User: What surface does this 87-residue minibinder cover on its target, Ubiquitin-associated protein 1?

Target: MVTPPNFSVSQVPNTPSCPQAYSELQTLSPSERQCVETVVNMGYPYECVLRAMKKKGENIEQILDYLFVHGQLCEKGFDPLLVEEALEMHQCSEEKMMEFLQLMSKFKEMGFELKDIKEVLLLHNNDQDNALEDLMARAGAS

Starting binder: PSKIEILKELMREFRNDEDVKKRAEKYAKKNGLSLDTVLRRIRRHINRLYNFGKYLLEEEGKEIDEVIRILKRRYKRGTRLILGEYQ

Structure prediction before any mutation:
């Protein structure tokens, strides 16, 4: 298998999800393409791997950690967008990341805007009561 | 036994982990999930650990003892996340 990018022999999962996925693959360096293929061969979809590599670089262990955590939290029912936000903001602490995610989900259900939610949670260090009071004050000060 | 056979035996130890099974039962009950659903998530994690272990042995050429240490660490962290043990 000299030119693995093609996988023309139906190894490509079912069908590429869209032409944009193929176009993004063509802009990758050879080392990036090899990194993506390595992780895909472990059982992860191309698009998820590309997204994870753009966030984590060519570090296989970090890509796998991202894919695992993101996938598990989505399976638990969290909004994938909120999961991405939480992972970006609290990369060094799973405890802080989970606190942030749970509070964002709660405040979003209460009808607050994501921009405000993110700001108050960072300002108040994930303190639910202070963040809520701040959010309520912002909504009343229009 | 070959390095791959050692790796497979480690995965069997993970699949037979009584402590994780008890924690999975508690988690499933607390969250209104079937135990089978929670155990499938754990088994999928184990299957992915096996594929990563093969990669570490075959592509990075790591020693089997180092691979075992890496996989045990990731297994522990992954089961904690699956079972909601961040509080």
């Amino acid at each position: 298998m000299v030119t693995p990018p093609n996988f023309s022999v139906s190894q490509v999962p079912n069908t590429p999800s869209c032409p944009q996925a193929y176009s993004e693959l063509q802009t990758l360096s050879p080392s990036e393409r090899q990194c993506v293929e390595t992780v895909v061969n472990m059982g992860y979809p191309y698009e998820c791997v590309l997204r994870a590599m753009k966030k984590k670089g060519e570090n296989i262990e970090q890509i796998l950690d991202y894919l695992f955590v993101h996938g598990q939290l989505c399976e638990k029912g969290f909004d994938p967008l909120l999961v991405e936000e939480a992972l970006e903001m609290h990369q060094c602490s799973e405890e802080k990341m989970m606190e942030f995610l749970q509070l964002m989900s709660k405040f979003k259900e209460m009808g607050f805007e994501l921009k405000d939610i993110k700001e108050v949670l960072l300002l108040h260090n994930n303190d639910q009561d202070n963040a809520l009071e701040d959010l309520m004050a912002r909504a009343g000060a229009s | 036994p070959s390095k791959i056979e050692i790796l497979k035996e480690l995965m069997r130890e993970f699949r037979n982990d009584e402590d994780v099974k008890k924690r999975a039962e508690k988690y499933a009950k607390k969250n209104g999930l079937s135990l089978d659903t929670v155990l499938r998530r754990i088994r999928r994690h184990i299957n992915r650990l096996y594929n990563f272990g093969k990669y570490l042995l075959e592509e990075e050429g790591k020693e089997i003892d180092e691979v075992i240490r890496i996989l045990k660490r990731r297994y522990k962290r992954g089961t904690r996340l699956i079972l909601g043990e961040y509080q």

Reply: It covers a mostly helical face, where the target's hydrophobic M42, I60, L64 and F68 lie among charged residues such as E61, D65, E75 and K76. The structures are predicted, and every binding outcome is computed from them, not measured.

User: Which way does the binder swap R48Y move binding?

Reply: Sharply downward, by prediction. R48, on binder helix 3, rests against the target's Y44, while the tyrosine variant has no reliable pose. A rigid ring may not fit where a flexible arginine does.

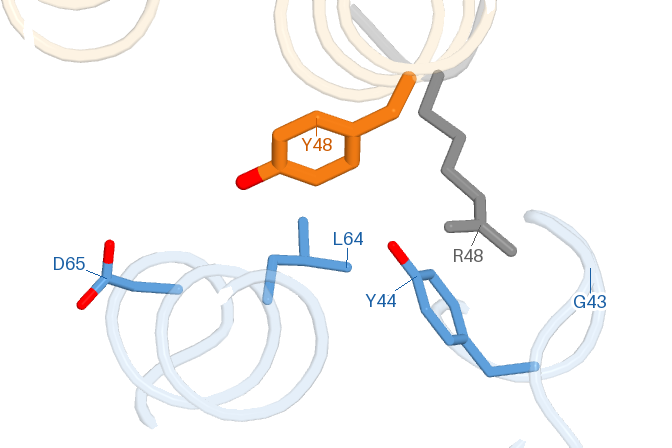
R48Y, with the old side chain gray, the new one orange, and target G43, Y44, L64 and D65 blue. Here and below, any dashes link polar atoms that lie close in one sampled model; the text follows the consensus of the predictions, so the two can differ.

User: Can the Y86V candidate out-bind the starting design?

Reply: No, a near tie is predicted, so Y86 stays. This loop tyrosine touches target E94 and M98. Valine keeps only E94, suggesting the M98 contact adds little.

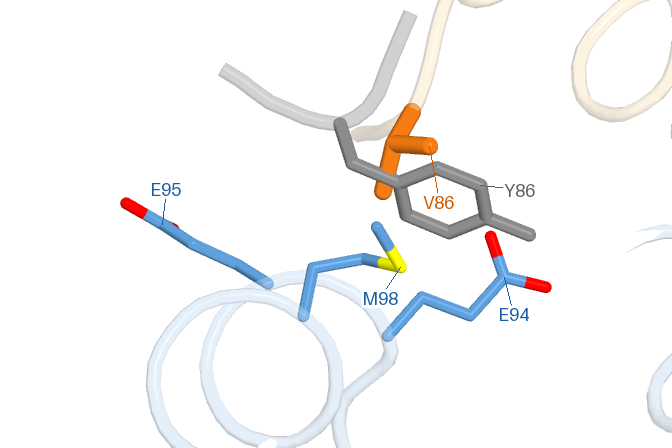
Y86V beside target E94, E95 and M98.

User: Is Y55I likely to hurt the interaction?

Reply: Yes, a large loss is expected. Y55, on helix 3, covers target T38, M42 and I60, and with isoleucine the binder cannot be placed confidently. The shorter, branched side chain probably cannot span that patch.

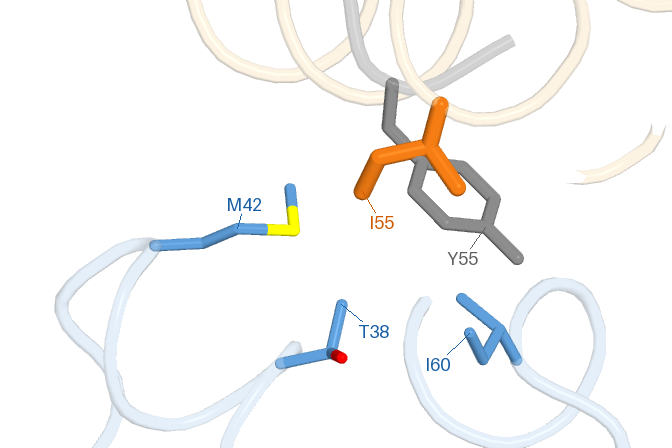
Y55I with target T38, M42 and I60.

User: Where does F52S take binding?

Reply: Far downward in the prediction. F52, on helix 3, nestles against target M42, E61 and L64. Small, polar serine leaves the pose uncertain, plausibly because this largely hydrophobic surface goes uncovered.

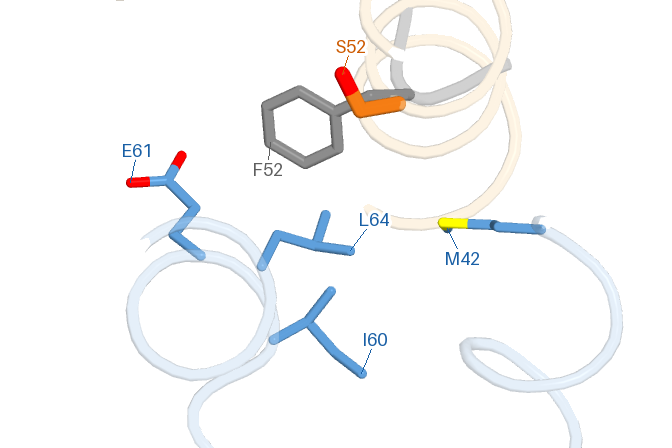
F52S with target M42, I60, E61 and L64.

User: Can R48V+I70V beat the starting design?

Reply: Yes, by a wide predicted margin, making it the best design so far. V48 still meets target Y44, and binder R41 now also leans on target E75. On helix 4, I70 only grazes target E61, and V70 has no lasting contact. Compact valine may suit the space beside Y44, but neither swap can be credited alone.

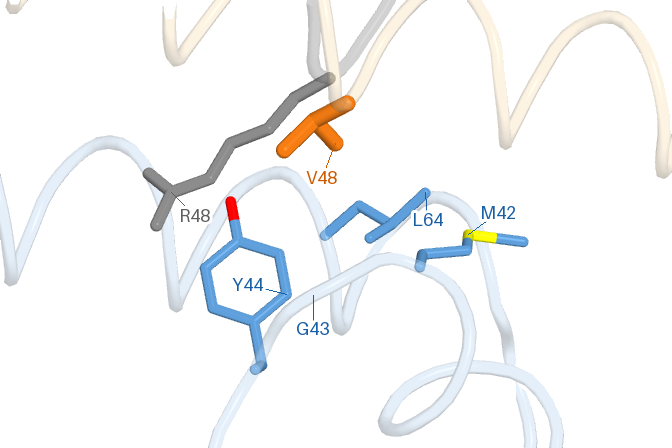
R48V with target M42, G43, Y44 and L64.

User: Would adding R41I+F52A weaken binding?

Reply: Yes, it is expected to, severely. On helix 3, R41 forms a salt bridge with target E75, while F52 covers target M42, I60 and L64. The candidate has no dependable pose, and losing the charge, the ring or both could be why.

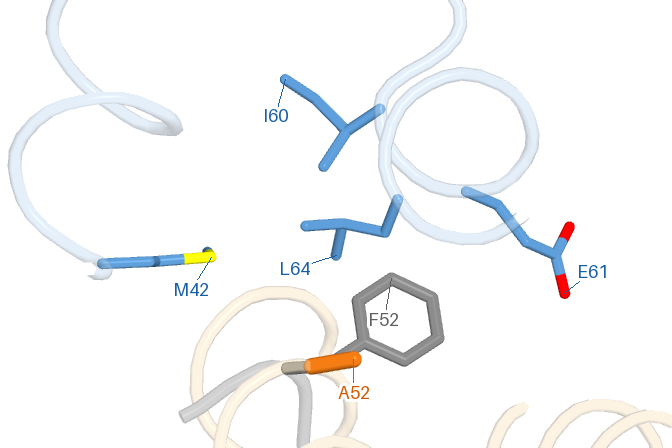
F52A with target M42, I60, E61 and L64.

User: In what direction does R44H push binding?

Reply: Downward, as modelled. R44, on helix 3, also pairs with target E75, whereas histidine merely brushes target G43 and Y44. Shorter and mostly uncharged, it seems unable to replace that salt bridge.

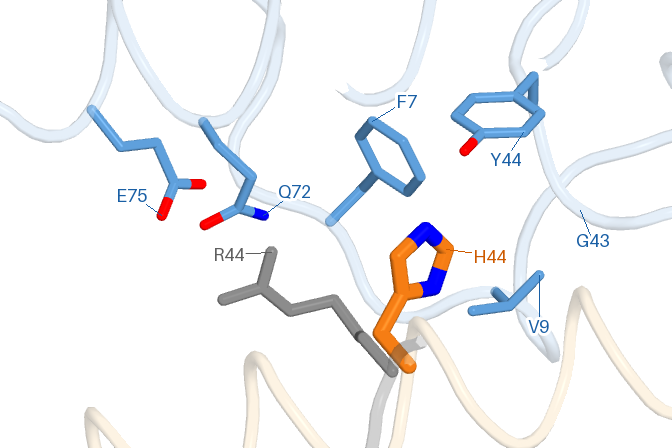
R44H with target residues including G43, Y44 and E75.

User: Can R44K+Y55P out-bind the best design so far?

Reply: No, it is predicted to fall far short. The swaps replace the arginine bridging to target E75 and the ring covering target T38, M42 and I60, and no trustworthy pose emerges. Lysine keeps the charge with less reach, and proline may distort helix 3, but their effects cannot be separated.

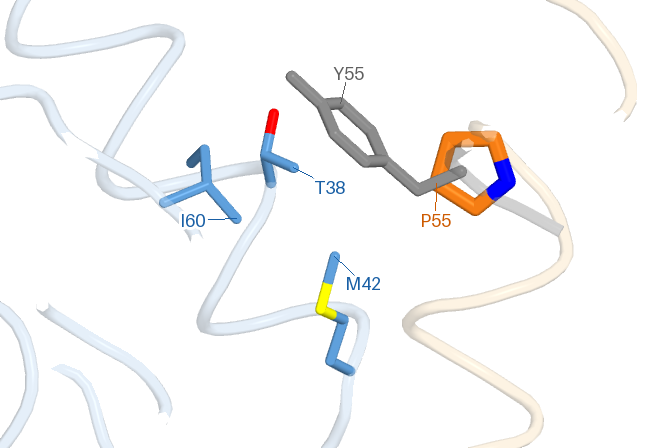
Y55P, laid onto the earlier design's pose, with target T38, M42 and I60.

User: Is Y27P likely to do harm?

Reply: Yes, predicted binding weakens. Y27, on helix 2, hydrogen-bonds to target K76, while proline makes no stable contact. The missing hydroxyl or a strained helix could explain it.

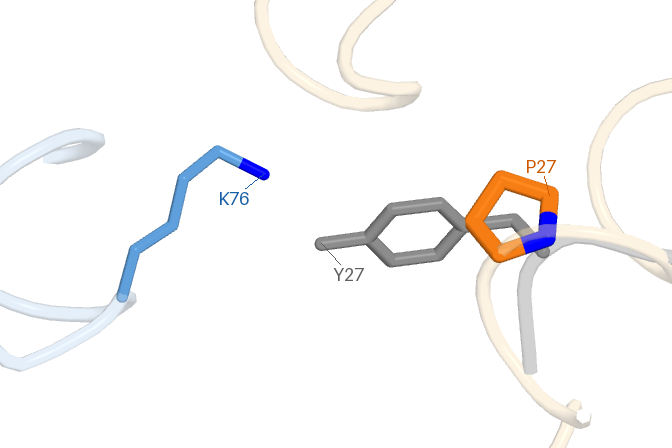
Y27P near target K76.

User: Which way does V48F shift binding?

Reply: Steeply downward, by prediction. Valine sits against target Y44, but phenylalanine leaves the binder's placement unresolved. Together with R48Y, this suggests there is too little room for an aromatic ring.

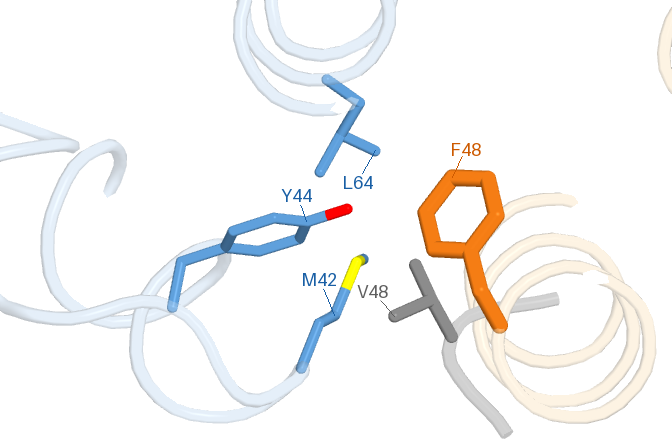
V48F with target M42, Y44 and L64.

User: Can L49E+I82V overtake the best design so far?

Reply: Yes, it is predicted to bind better, and both swaps carry forward. Position 49, on helix 3, has no steady target partner before or after. V82, on helix 4, keeps isoleucine's packing against target F68 and Q72 and its backbone hydrogen bond to K76.

Elsewhere, binder R74, L81 and Y86 gain contacts with target E61, E94 and K76 respectively, while binder Y27 loses K76 and L81 loses target V69. The interface may settle differently, but the contacts don't reveal which swap helps.

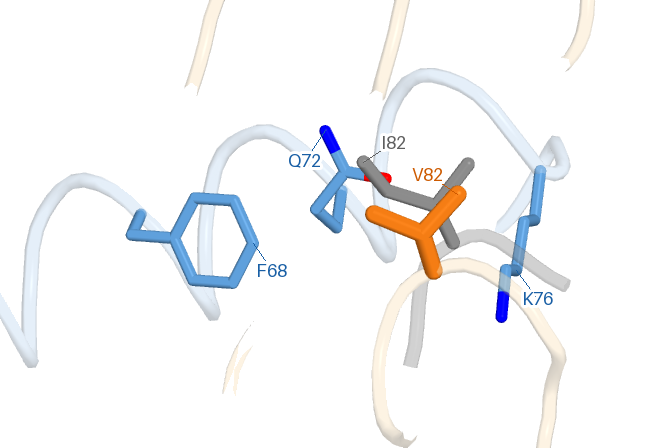
I82V with target F68, Q72 and K76.

User: Should R77Q hurt the interaction?

Reply: Yes, weaker binding is expected. R77, on helix 4, forms a salt bridge with target E94, and neutral glutamine finds no regular partner. Binder L81 and Q87 also lose contacts with E94, and Y86 loses target K76. Binder Y27 regains K76 and L81 picks up target V69 and Q72, apparently without making up the difference.

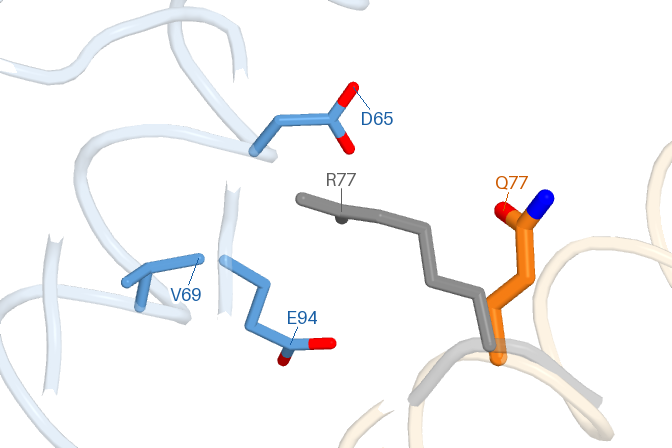
R77Q with target D65, V69 and E94.

User: Where does R44P+V82P move binding?

Reply: Downward in the prediction. P44 gives up arginine's contacts with target F7 and E75, while P82 keeps target Q72 and K76 but loses F68. Among other shifts, binder R40 takes over R41's salt bridge to E75, and R77 loses its bridge to target E94. Either proline could be disturbing its helix.

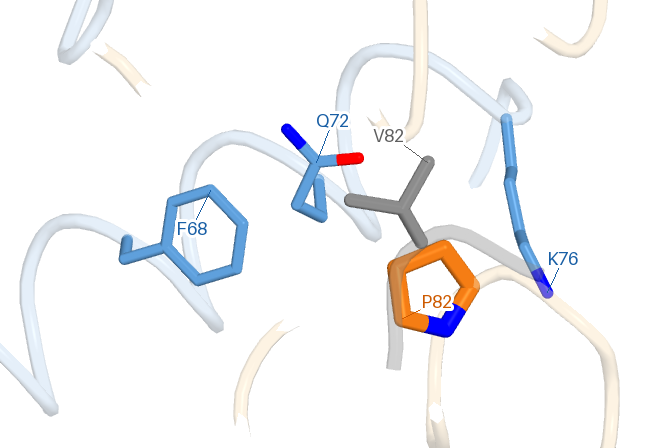
V82P with target F68, Q72 and K76.

User: Can L81F out-bind the best design so far?

Reply: Yes, predicted binding improves, and the swap is kept. L81, on helix 4, touches target F68 and E94. Phenylalanine extends this to target V69, Q72, L73 and M97, retaining the backbone hydrogen bond to K76. The larger ring probably fills this partly hydrophobic surface better. Binder Y27 also regains K76, and R77 switches from target E94 to D65.

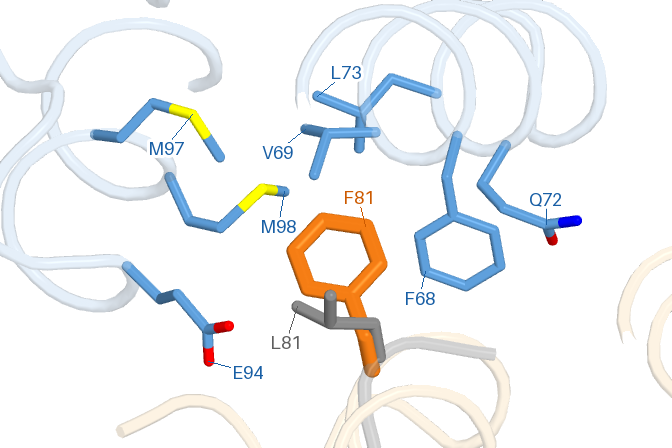
L81F with target residues including F68, V69, L73 and M97.

User: Is R77P likely to cost binding?

Reply: Yes, a loss is predicted. Proline drops the salt bridge to target D65 with nothing in its place, and binder F81 slips off target Q72. As with glutamine, losing an acidic partner may matter, perhaps with added helix strain.

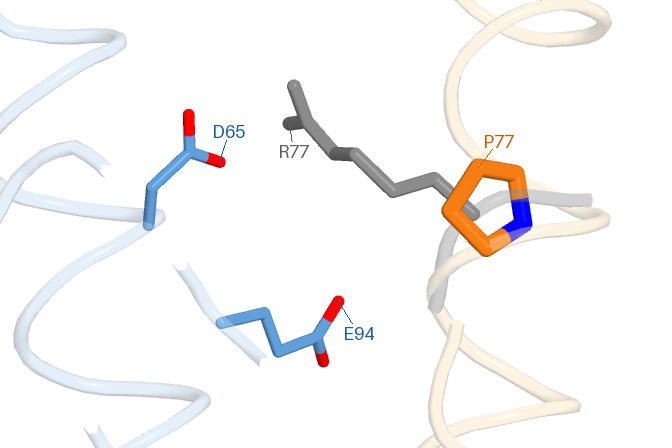
R77P with target D65 and E94.

User: In what direction, if any, does N51D+R77H move binding?

Reply: It stays about level in the prediction, so neither swap is kept. On helix 3, D51 still touches target M42 but loses asparagine's hydrogen bond to its backbone, and binder F52 loses M42. H77 trades the bridge to target D65 for packing and a hydrogen bond with target E94. Either acidic partner may serve, or the swaps may offset each other.

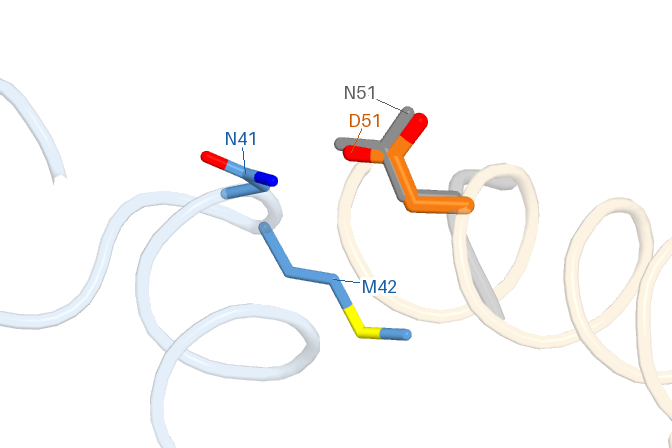
N51D with target N41 and M42.

User: Can F81P+G84A beat the best design so far?

Reply: No, its predicted binding is far weaker. Proline loses F81's whole patch, including target F68, L73 and M97. In the loop, G84 only skims target K76, and alanine holds no contact. The binder shifts, and its R80 pairs with target E94 while its V82 leaves target F68. Losing the ring is a plausible cause, though neither swap is isolated.

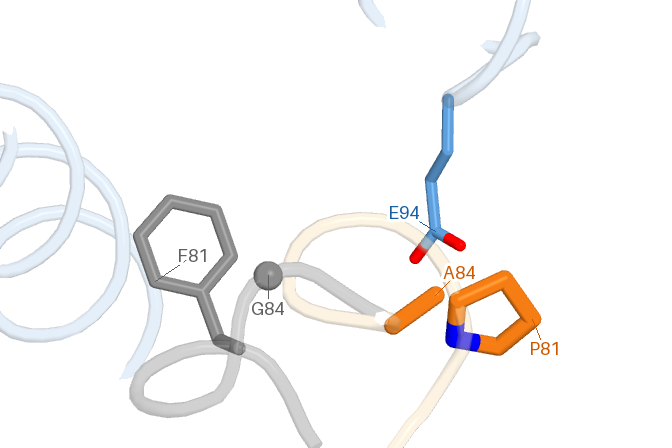
F81P+G84A near target E94, with the old binder laid onto the new pose.

User: Which design comes out best overall?

Reply: The one carrying R48V+L49E+I70V+L81F+I82V. Its interface is confidently modelled, and it is predicted to bind far better than the start.

Final binder: PSKIEILKELMREFRNDEDVKKRAEKYAKKNGLSLDTVLRRIRRHINVEYNFGKYLLEEEGKEIDEVIRVLKRRYKRGTRFVLGEYQ

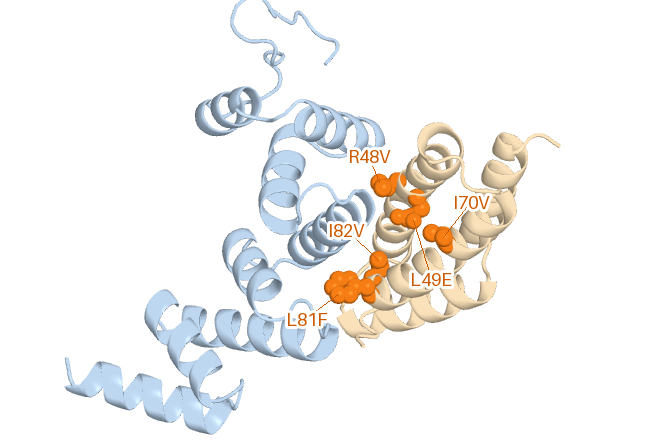
The final complex, with the target pale blue, the binder pale orange and side chains that differ from the start as orange spheres.

User: What does this target want from a binder?

Reply: The predictions favor aromatic rings on its hydrophobic patches: binder F52 and Y55 over target M42 and I60, and binder F81 against target F68, V69, L73 and M97. Compact valines fit at binder positions 48 and 82, though each arrives with a second swap.

Around that core, they favor polar partners for the target's charges: binder R44, alongside R41, for E75, a residue at binder position 77 that reaches D65 or E94, and binder Y27 near K76.

They disfavor aromatic rings at binder position 48, smaller side chains at 52 and 55, and proline in the helices at the interface.